# Shaping a minibinder against a FeoA-like domain

A phenylalanine sits on a loop of the target, next to a histidine and near a short strand. This loop and strand form the binding site modelled here on a ferrous iron transporter FeoA-like domain-containing protein from unclassified Candidatus Omnitrophota. All structures and binding effects below come from computation, and none has been observed experimentally.

Target sequence: MVVSLADMKTGEVGVVTDIQGGSGAARKIQNIGITVGKKIKKTGAHFRRGPQTLSVDNFNVAIGFGMASKILVEVKR

The starting 77-residue minibinder: SRKRRVAEEALRLVERYGEQVEPGDDEIYGVVPKPESEDENILFLALVHVNYILKHTKSPEIREIMSSILKELKEVQ

Predicted complex (target, then binder):
């Protein structure tokens, strides 16, 4: 099943399948290490449309809801 | 631990006074090494959300509350 990072449940693990949006947004996402094929874990979101947090490699990352919505992740549900 | 208690207090204040006034954007709020403990993870979440509210709030009352807890968070960081 494919969902956006914004729609992932806390604790859910998945693999990035696509990065959407314009070239500027995609470049920012890729520059922080979020690329197609990466395994990521949703670590939190306290507000529905606020910061979204995840882990990737050896980093925790906090990004805006708009950026998180552009990252498509395959999850097992 | 004191770190966890301060971070959890901060998240309670975020929940109480937080607002989704602005839709999410393409911002990066943080990239940090993966935390070695759950306490450090909760602290990261607290710091991210307090700073998010401080960036977006137009309320002097909320700014004062968030600035106060941010000071405590930095003391236990």
């Amino acid at each position: 099943m494919v969902v956006s990072l914004a729609d992932m449940k806390t604790g859910e693990v998945g693999v990035v399948t696509d990065i959407q949006g314009g070239s500027g947004a995609a470049r920012k996402i890729q520059n922080i290490g979020i690329t197609v094929g990466k395994k990521i874990k949703k670590t939190g979101a306290h507000f529905r449309r606020g910061p979204q947090t995840l882990s990737v490699d050896n980093f925790n990352v906090a990004i805006g809801f708009g950026m998180a919505s552009k990252i498509l992740v395959e999850v097992k549900r | 631990s004191r770190k966890r208690r301060v971070a959890e207090e901060a998240l309670r204040l975020v929940e109480r006074y937080g607002e989704q006034v602005e839709p999410g954007d393409d911002e990066i709020y943080g990239v940090v090494p993966k935390p070695e403990s759950e306490d450090e993870n909760i602290l990261f979440l607290a710091l991210v959300h307090v700073n998010y509210i401080l960036k977006h709030t137009k309320s002097p009352e909320i700014r004062e509350i968030m600035s106060s807890i941010l000071k405590e968070l930095k003391e236990v960081q």

The binder lays its own strand, around residues 29 to 32, alongside the target's Asn60 to Ala62. Its first and second helices meet the target loop carrying His46 and Phe47. Each round mutates the baseline, meaning the best design so far, and is judged against it. Mutations always refer to the binder.

## The loop leading into the binder's strand

What does E22L do to a loop glutamate that has no steady contact with the target? It is predicted to be neutral. Leucine finds no lasting partner either, so trading charge for a hydrophobic group probably changes little at the interface.

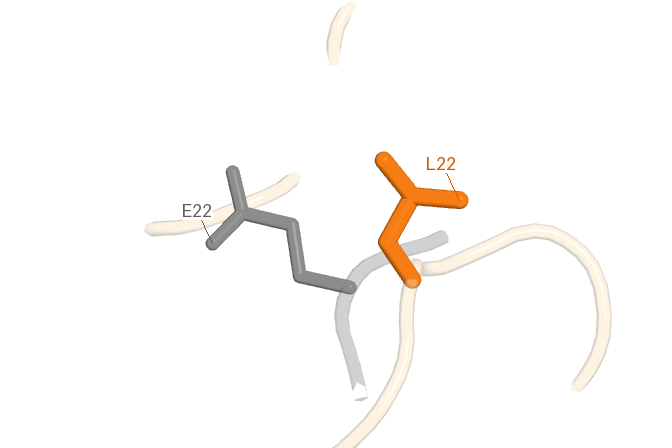
E22L is shown with no target residue near enough to draw; in close-ups, old side chains are gray, new ones orange and target residues blue. The close-ups each come from a single predicted structure, whose polar contacts are dashed; the text goes by what most predictions agree on, which may be fewer bonds.

How does the loop take E22D+P23E+D25L? Binder Glu22 has no steady partner, Pro23 grazes target Arg49, and Asp25 shares a backbone hydrogen bond with target Gly66. The design ranks about level with the baseline. Asp22 forms a salt bridge with target Arg49, while Glu23 makes no lasting contact. Leu25 rests on target Phe65 and bonds through its backbone to Gly66 and Met67, but binder Ile53 loses target Phe47. Extra contacts need not improve a prediction.

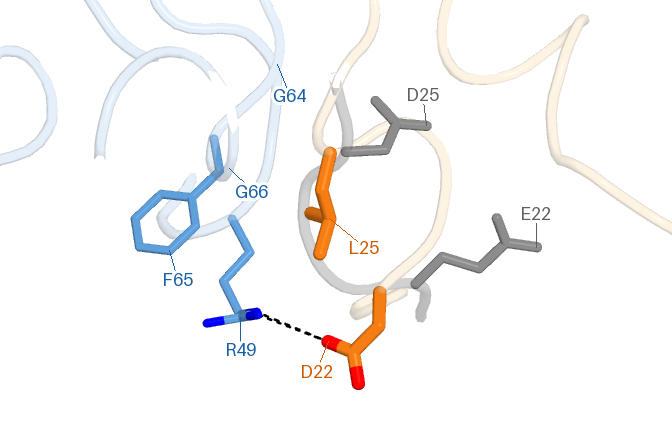
D25L and E22D are shown with target Arg49, Gly64, Phe65 and Gly66.

What happens with E27P, where the glutamate bonds to target Gly64 backbone to backbone? The ranking is essentially unchanged. Proline keeps that bond, presumably through its carbonyl, since it has no amide hydrogen to donate. Binder Asp26 gives up its hydrogen bond to target Met67 and its salt bridge with Lys70, while binder Glu19 gains contact with target Phe47.

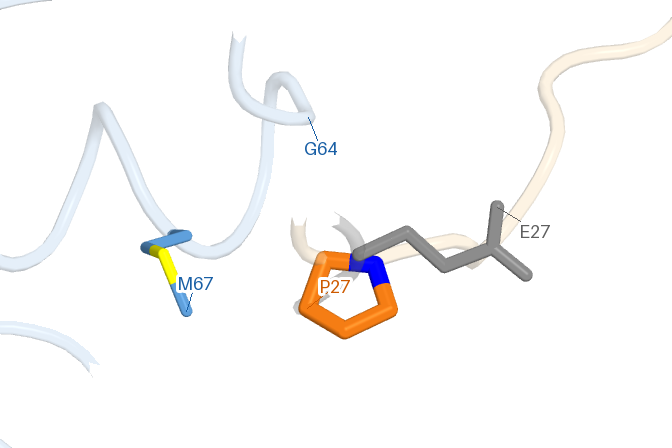
E27P is shown beside target Gly64 and Met67.

And E27G+I28V+G30P? Besides Glu27's bond to target Gly64, this involves Ile28, which lies against target Ile32 and Met67, and Gly30, whose backbone pairs with target Ala62. The combination is predicted to be deleterious. Gly27 and Val28 retain their predecessors' contacts, but Pro30 loses the bond to Ala62. Proline's inability to donate a hydrogen bond within the strand pairing is the likeliest cause, though it is not tested alone.

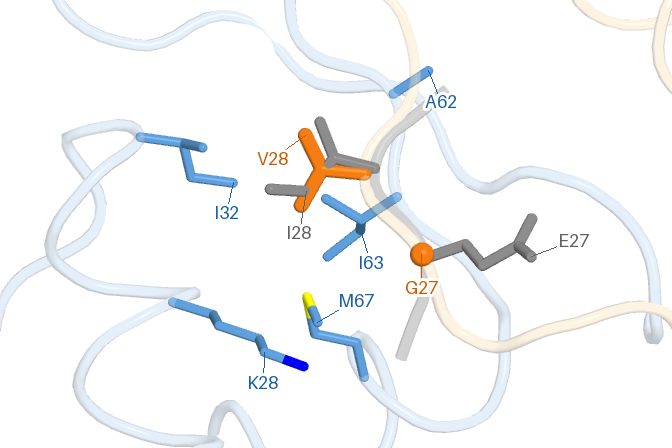
I28V and E27G are shown with target Lys28, Ile32, Ala62, Ile63 and Met67.

## The flanks of the strand and the first helix

What follows from G24A+K34M? Binder Gly24 only brushes target Arg49 and Phe65, while Lys34 leans on target Asn58 and Phe59 and makes a backbone bond with Asn58. By the model, binding is about as likely as before. Ala24 remains peripheral. Met34 keeps the backbone bond and lies against target Ser55, Asn58 and Asn60, suggesting that a long uncharged chain can stand in for lysine.

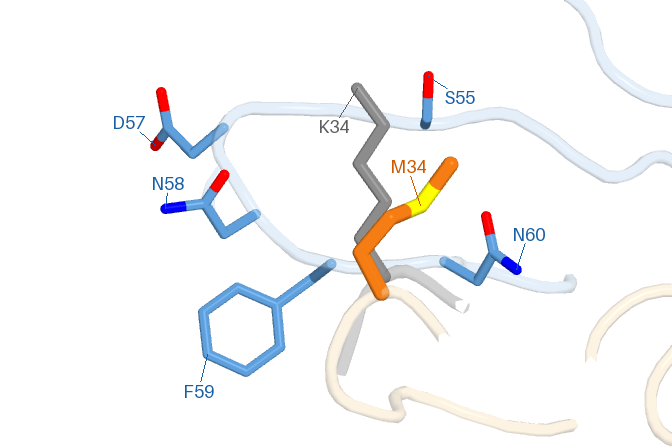
K34M is shown with target Ser55 and Asp57 through Asn60.

How does E15D+E22R fare, given that Glu15 touches target His46 and Glu22 has no regular partner? It is expected neither to help nor to hurt. The shorter Asp15 still reaches His46 and hydrogen bonds to it. Arg22 stays unengaged, so position 22 appears tolerant of either charge.

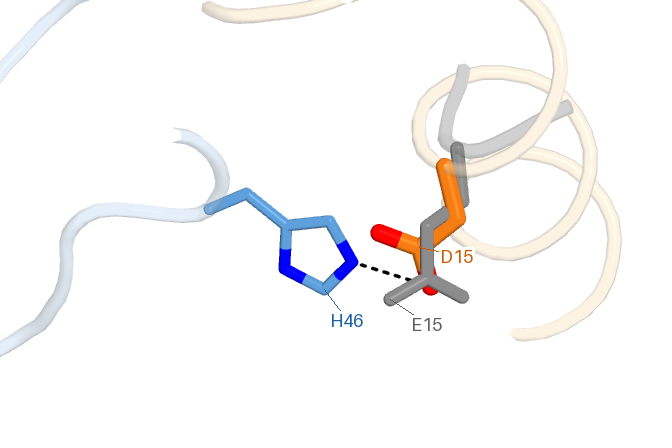
E15D is shown next to target His46.

What about Q20G, which removes a first-helix side chain with no steady target contact? The design ranks much like the baseline. Glycine makes no steady contact either, and its usual cost to helix stability does not show in this prediction.

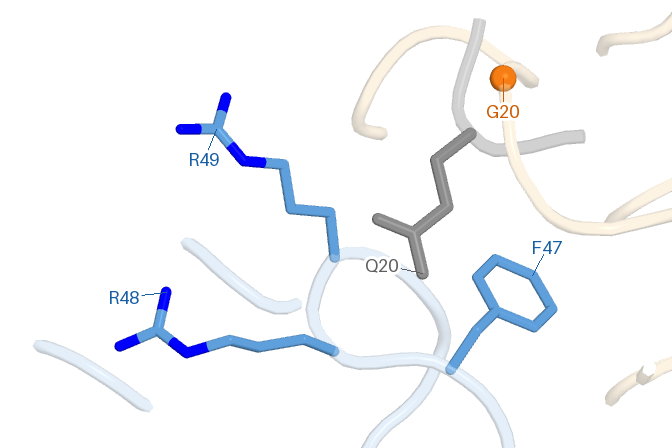
Q20G is shown with target Phe47, Arg48 and Arg49.

## Side chains around the paired strands

What is the effect of D26N+F44A? Binder Asp26 touches target Met67, hydrogen bonds to its backbone and forms a salt bridge with target Lys70. Binder Phe44, on the second helix, covers target Thr53, Asn60, Val61 and Ala62. The pair is expected to hurt. Asn26 retains only a hydrogen bond to Lys70, and Ala44 loses steady contact altogether. Since Asp26's polar contacts vanished without penalty under E27P, the missing aromatic ring is the stronger suspect.

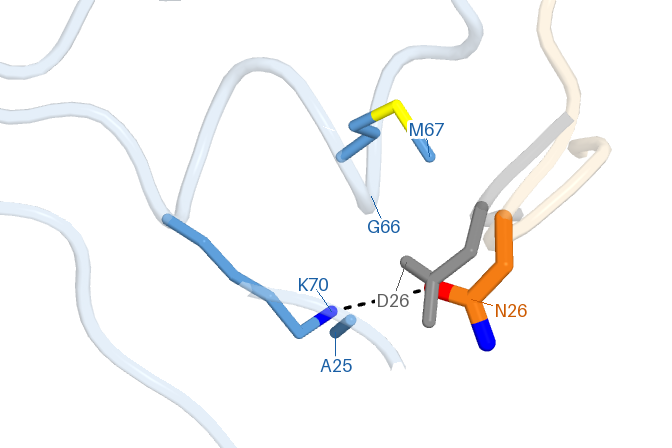
D26N is shown with target Ala25, Gly66, Met67 and Lys70.

Where does L11E+D25H+I28G lead? Binder Leu11 meets target His46, Asp25 bonds to the backbone of target Gly66, and Ile28 sits against target Ile32 and Met67. This design ranks lower. Glu11 still meets His46, but His25 loses the backbone bond and Gly28 hardly reaches the target. Uncovering the hydrophobic Ile32 and Met67 patch plausibly contributes, although the other mutations may share the cost.

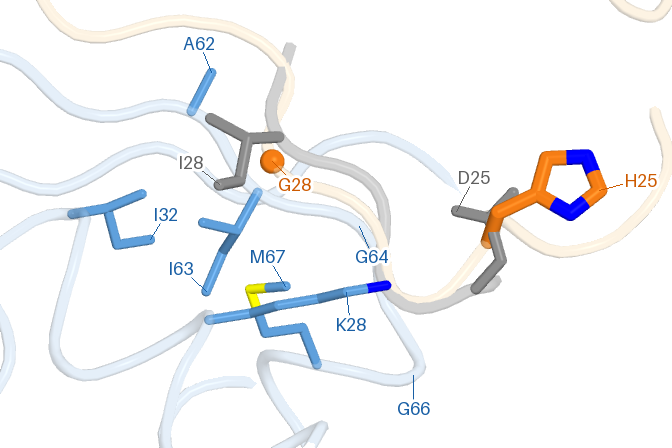
I28G and D25H are shown with target residues including Ile32, Gly66 and Met67.

How about I28D+K34E+I53S? Binder Ile28 covers that same patch, Lys34 contacts target Asn58 and Phe59, and Ile53 touches target Phe47. The result is less likely to bind, by the model. Asp28 and Ser53 make only glancing contact, Glu34 keeps Asn58 but loses Phe59, and binder Val31 parts from target Ile32. Small or charged side chains seem poorly matched to these nonpolar surfaces, but no single mutation can be blamed.

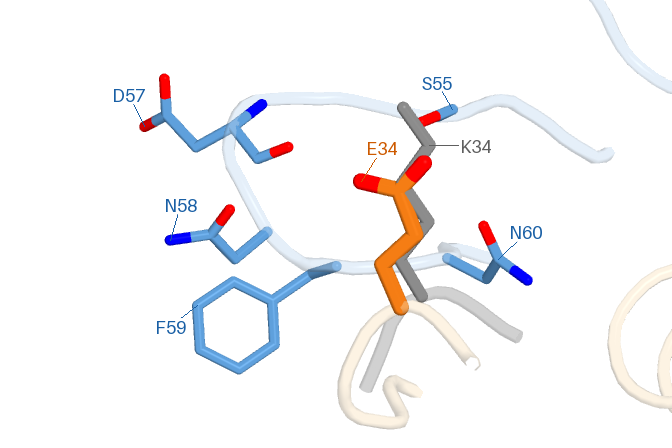
K34E is shown with target Ser55 and Asp57 through Asn60.

What does E27Q bring, replacing an acid with an amide where the only contact is a backbone bond to target Gly64? It ranks far higher and becomes the baseline. Gln27 keeps the same bond. Binder Asp25 gains a backbone bond with target Phe65 and binder Pro33 meets target Phe59, while binder Leu11 and His49 lose contacts with target His46. These shifts do not explain so large a gain. Nor does charge removal alone, because proline also removed the charge and was predicted to be neutral.

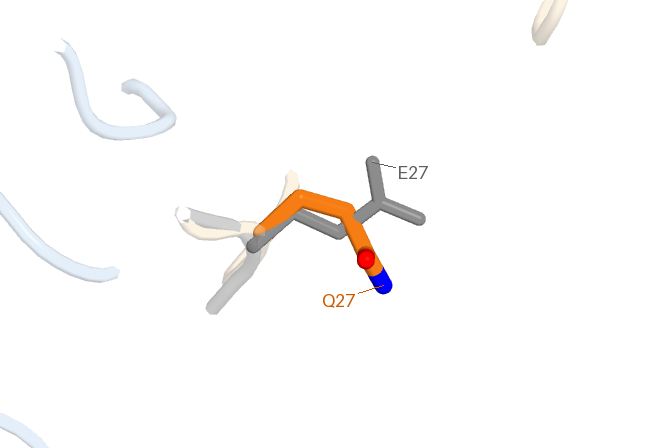
E27Q is shown with no target residue close enough to be drawn.

## The helices and the face of the target's strand

With Gln27 in place, what comes of V14A+E40D? Binder Val14 rests on target Phe47, whereas Glu40 has no steady target contact. The mutations are predicted to be deleterious. Ala14 scarcely reaches the ring, and Asp40 remains uninvolved. Reduced hydrophobic cover for Phe47 is a reasonable explanation, though aspartate could also weaken the binder's second helix.

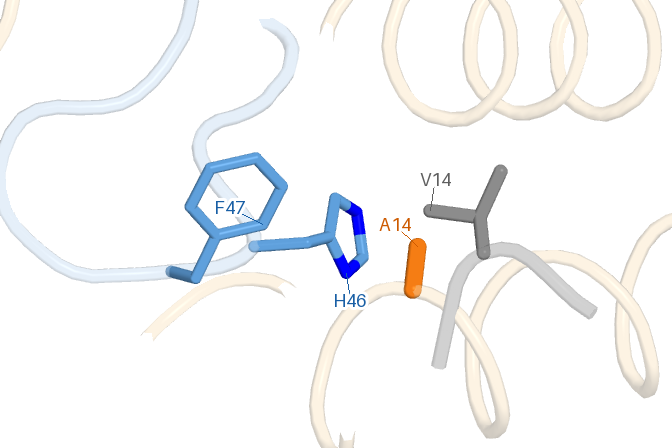
V14A is shown with target His46 and Phe47.

How does the second helix respond to N41Q+F44W+L45E? In this baseline, Asn41 hydrogen bonds to target Asn60, Phe44 touches target Asn60 and Ala62, and Leu45 just skims target Thr53. The trio is predicted to be beneficial, and all three are carried forward. Gln41 preserves the bond to Asn60, Trp44 spreads across target Thr53, Asn60, Val61 and Ala62, and Glu45 hydrogen bonds to target His46 and Thr53. A broader ring with a polar neighbor probably suits this partly polar face, even though binder Asp25 loses its backbone bonds to the target. The credit belongs to the group.

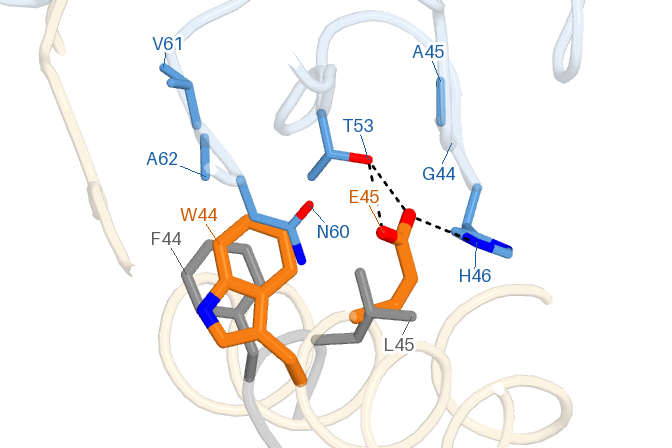
F44W and L45E are shown with target residues including His46, Thr53, Asn60, Val61 and Ala62.

What happens when Y29F+Y52F removes two hydroxyl groups? Binder Tyr29 pairs with the backbone of target Ala62 and lies along Ala62, Ile63 and Gly64, while Tyr52 touches target Phe47 and Pro51. The design ranks below the baseline. Both phenylalanines keep these contacts and even extend them, so the local packing does not account for the drop. Elsewhere, binder Glu19 loses target Arg48 and binder Asp26 loses target Met67.

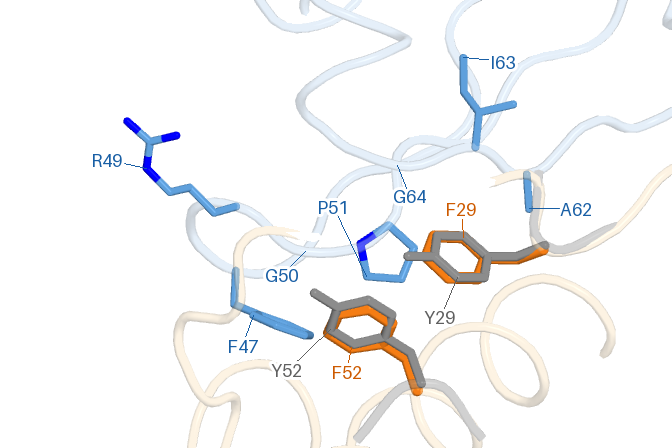
Y29F and Y52F are shown with target residues including Phe47, Pro51, Ala62 and Ile63.

What is the outcome of W44M+H49Y? Binder Trp44 spans the face of the target's strand, and His49 contacts target His46, Phe47 and Pro51, hydrogen bonding to the Pro51 backbone. The pair is expected to hurt badly. Tyr49 keeps these partners and adds target Gly44 and Thr53, but Met44 has no steady contact. Binder Glu45 and Val48 also lose packing. A flexible chain may be unable to replace the broad ring, or the larger tyrosine may displace its neighbors.

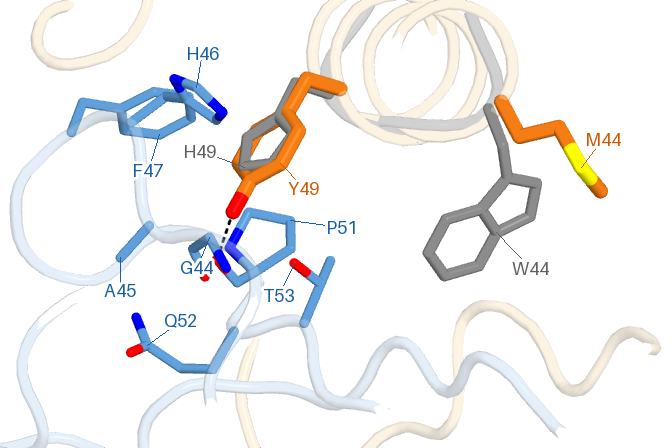
H49Y and W44M are shown with target residues including Gly44, His46, Phe47, Pro51 and Thr53.

How does E15D+E19Q play out? Binder Glu15 both touches and hydrogen bonds to target His46, and Glu19 lies against target Phe47 and Arg48. Binding becomes less likely, by the model. Asp15 keeps only the hydrogen bond, and Gln19 trades its packing for a bond to the Arg48 backbone. Binder Glu45 also loses its bond to His46. E15D was tolerated earlier, which points toward the loss of an acid near Arg48, but that was on a different baseline.

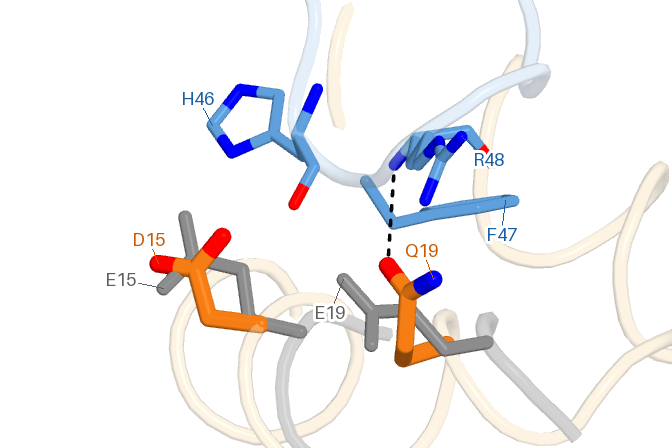
E19Q and E15D are shown with target His46, Phe47 and Arg48.

What does G30Y+V32P+W44K do? The backbones of binder Gly30 and Val32 pair with target Ala62 and Asn60 respectively, and Trp44 covers the same strand. This design ranks far lower. Tyr30 keeps its backbone bond, but Pro32 merely touches target Phe59 and Asn60, and binder Lys34 loses its bond to target Asn58. Lys44 finds no steady partner. Frayed strand pairing and the missing ring probably both contribute.

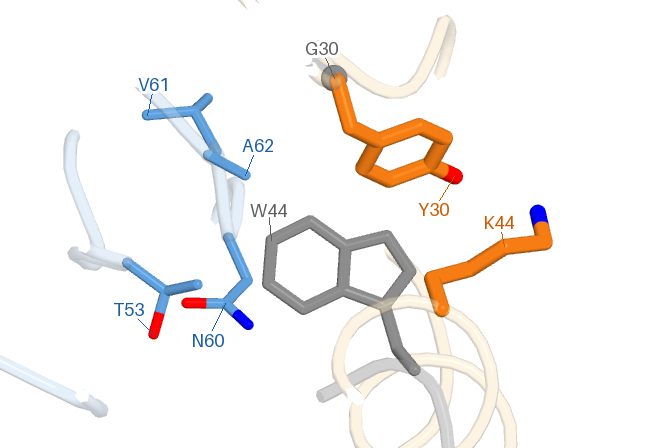
W44K and G30Y are shown with target Thr53, Asn60, Val61 and Ala62.

And L11H+W44H+Y52D? Binder Leu11 touches target His46, Trp44 lies over target Thr53 and Asn60 to Ala62, and Tyr52 rests on target Phe47 and Pro51. The set is predicted to be strongly deleterious. His11 adds a hydrogen bond to His46, but His44 makes no lasting contact, and both Asp52 and binder Val14 lose Phe47. Histidine's ring may be too small and polar for position 44, while uncovering Phe47 likely adds to the cost.

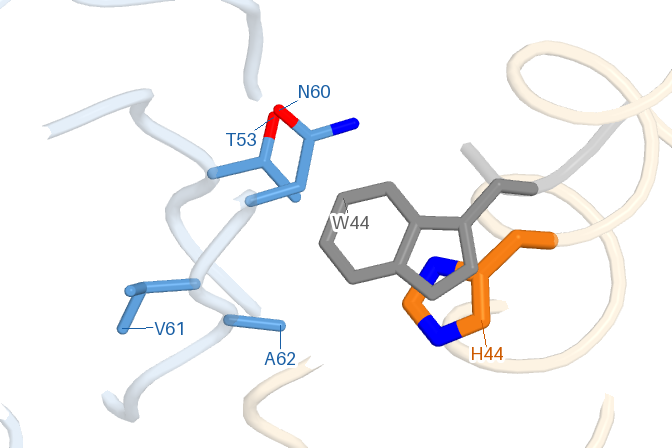
W44H is shown with target Thr53, Asn60, Val61 and Ala62.

How does the strand take Y29L+G30A? Both original residues make backbone bonds with target Ala62, and Tyr29 also lies along target Ala62, Ile63 and Gly64. The pair is expected to help and becomes the baseline. Both backbone bonds survive, and Leu29 nestles against target Pro51, Ala62 and Ile63. Binder Gln27 now hydrogen bonds to target Lys28 and touches Met67, while binder Asp26 lets go of target Gly66 and Met67. Leucine may fit this nonpolar spot better than a ring, and alanine may steady the strand, but their effects cannot be separated.

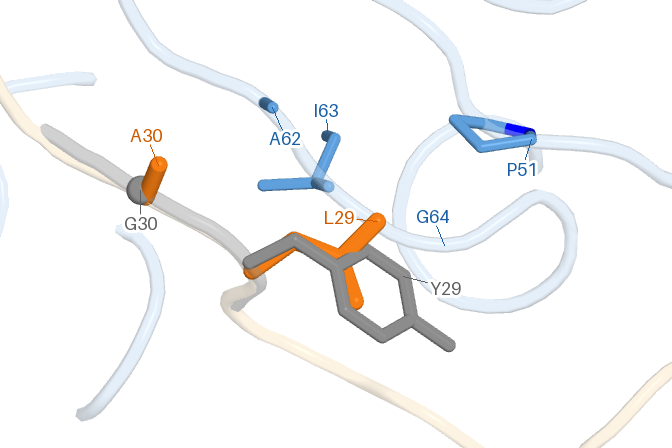
Y29L and G30A are shown with target Pro51, Ala62, Ile63 and Gly64.

## The assembled interface

The best design overall carries E27Q+Y29L+G30A+N41Q+F44W+L45E. It ranks far higher than the starting design, and its interface is predicted with confidence.

Final sequence: SRKRRVAEEALRLVERYGEQVEPGDDQILAVVPKPESEDEQILWEALVHVNYILKHTKSPEIREIMSSILKELKEVQ

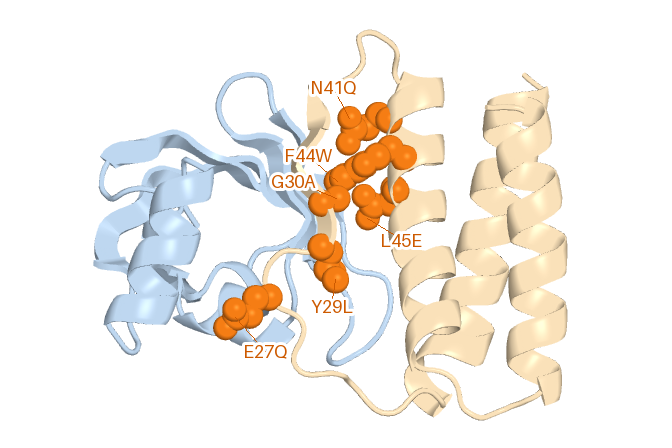
The whole final complex shows the target in pale blue and the binder in pale orange, with side chains that differ from the start as orange spheres.

The predictions favor continuous backbone pairing, with binder positions 27, 29, 30, 32 and 34 bonded to target Gly64, Ala62, Asn60 and Asn58. Glutamine at 27 has the clearest individual support. Leucine at 29 is favored together with alanine at 30, while Ile28 and Val31 provide hydrophobic cover for target Ile32.

Over the face of that strand, the predictions favor a large aromatic residue at binder position 44. The best combination has tryptophan there, with Gln41 and Glu45 hydrogen bonding to target Asn60 and Thr53. Around target Phe47 and Pro51, they favor retaining the packing of binder Val14, Val48, His49, Tyr52 and Ile53, with Glu15 and Glu19 facing target His46 and Arg48. Binder positions 20 and 22 appear permissive.

The choices to avoid, all inferred from combined mutations, are proline at binder position 30 or 32, glycine or aspartate at 28, and small or charged replacements for the nonpolar side chains around target Phe47. At position 44, alanine, methionine, lysine and histidine each lose steady contact with the target, and every design carrying one of them ranks lower.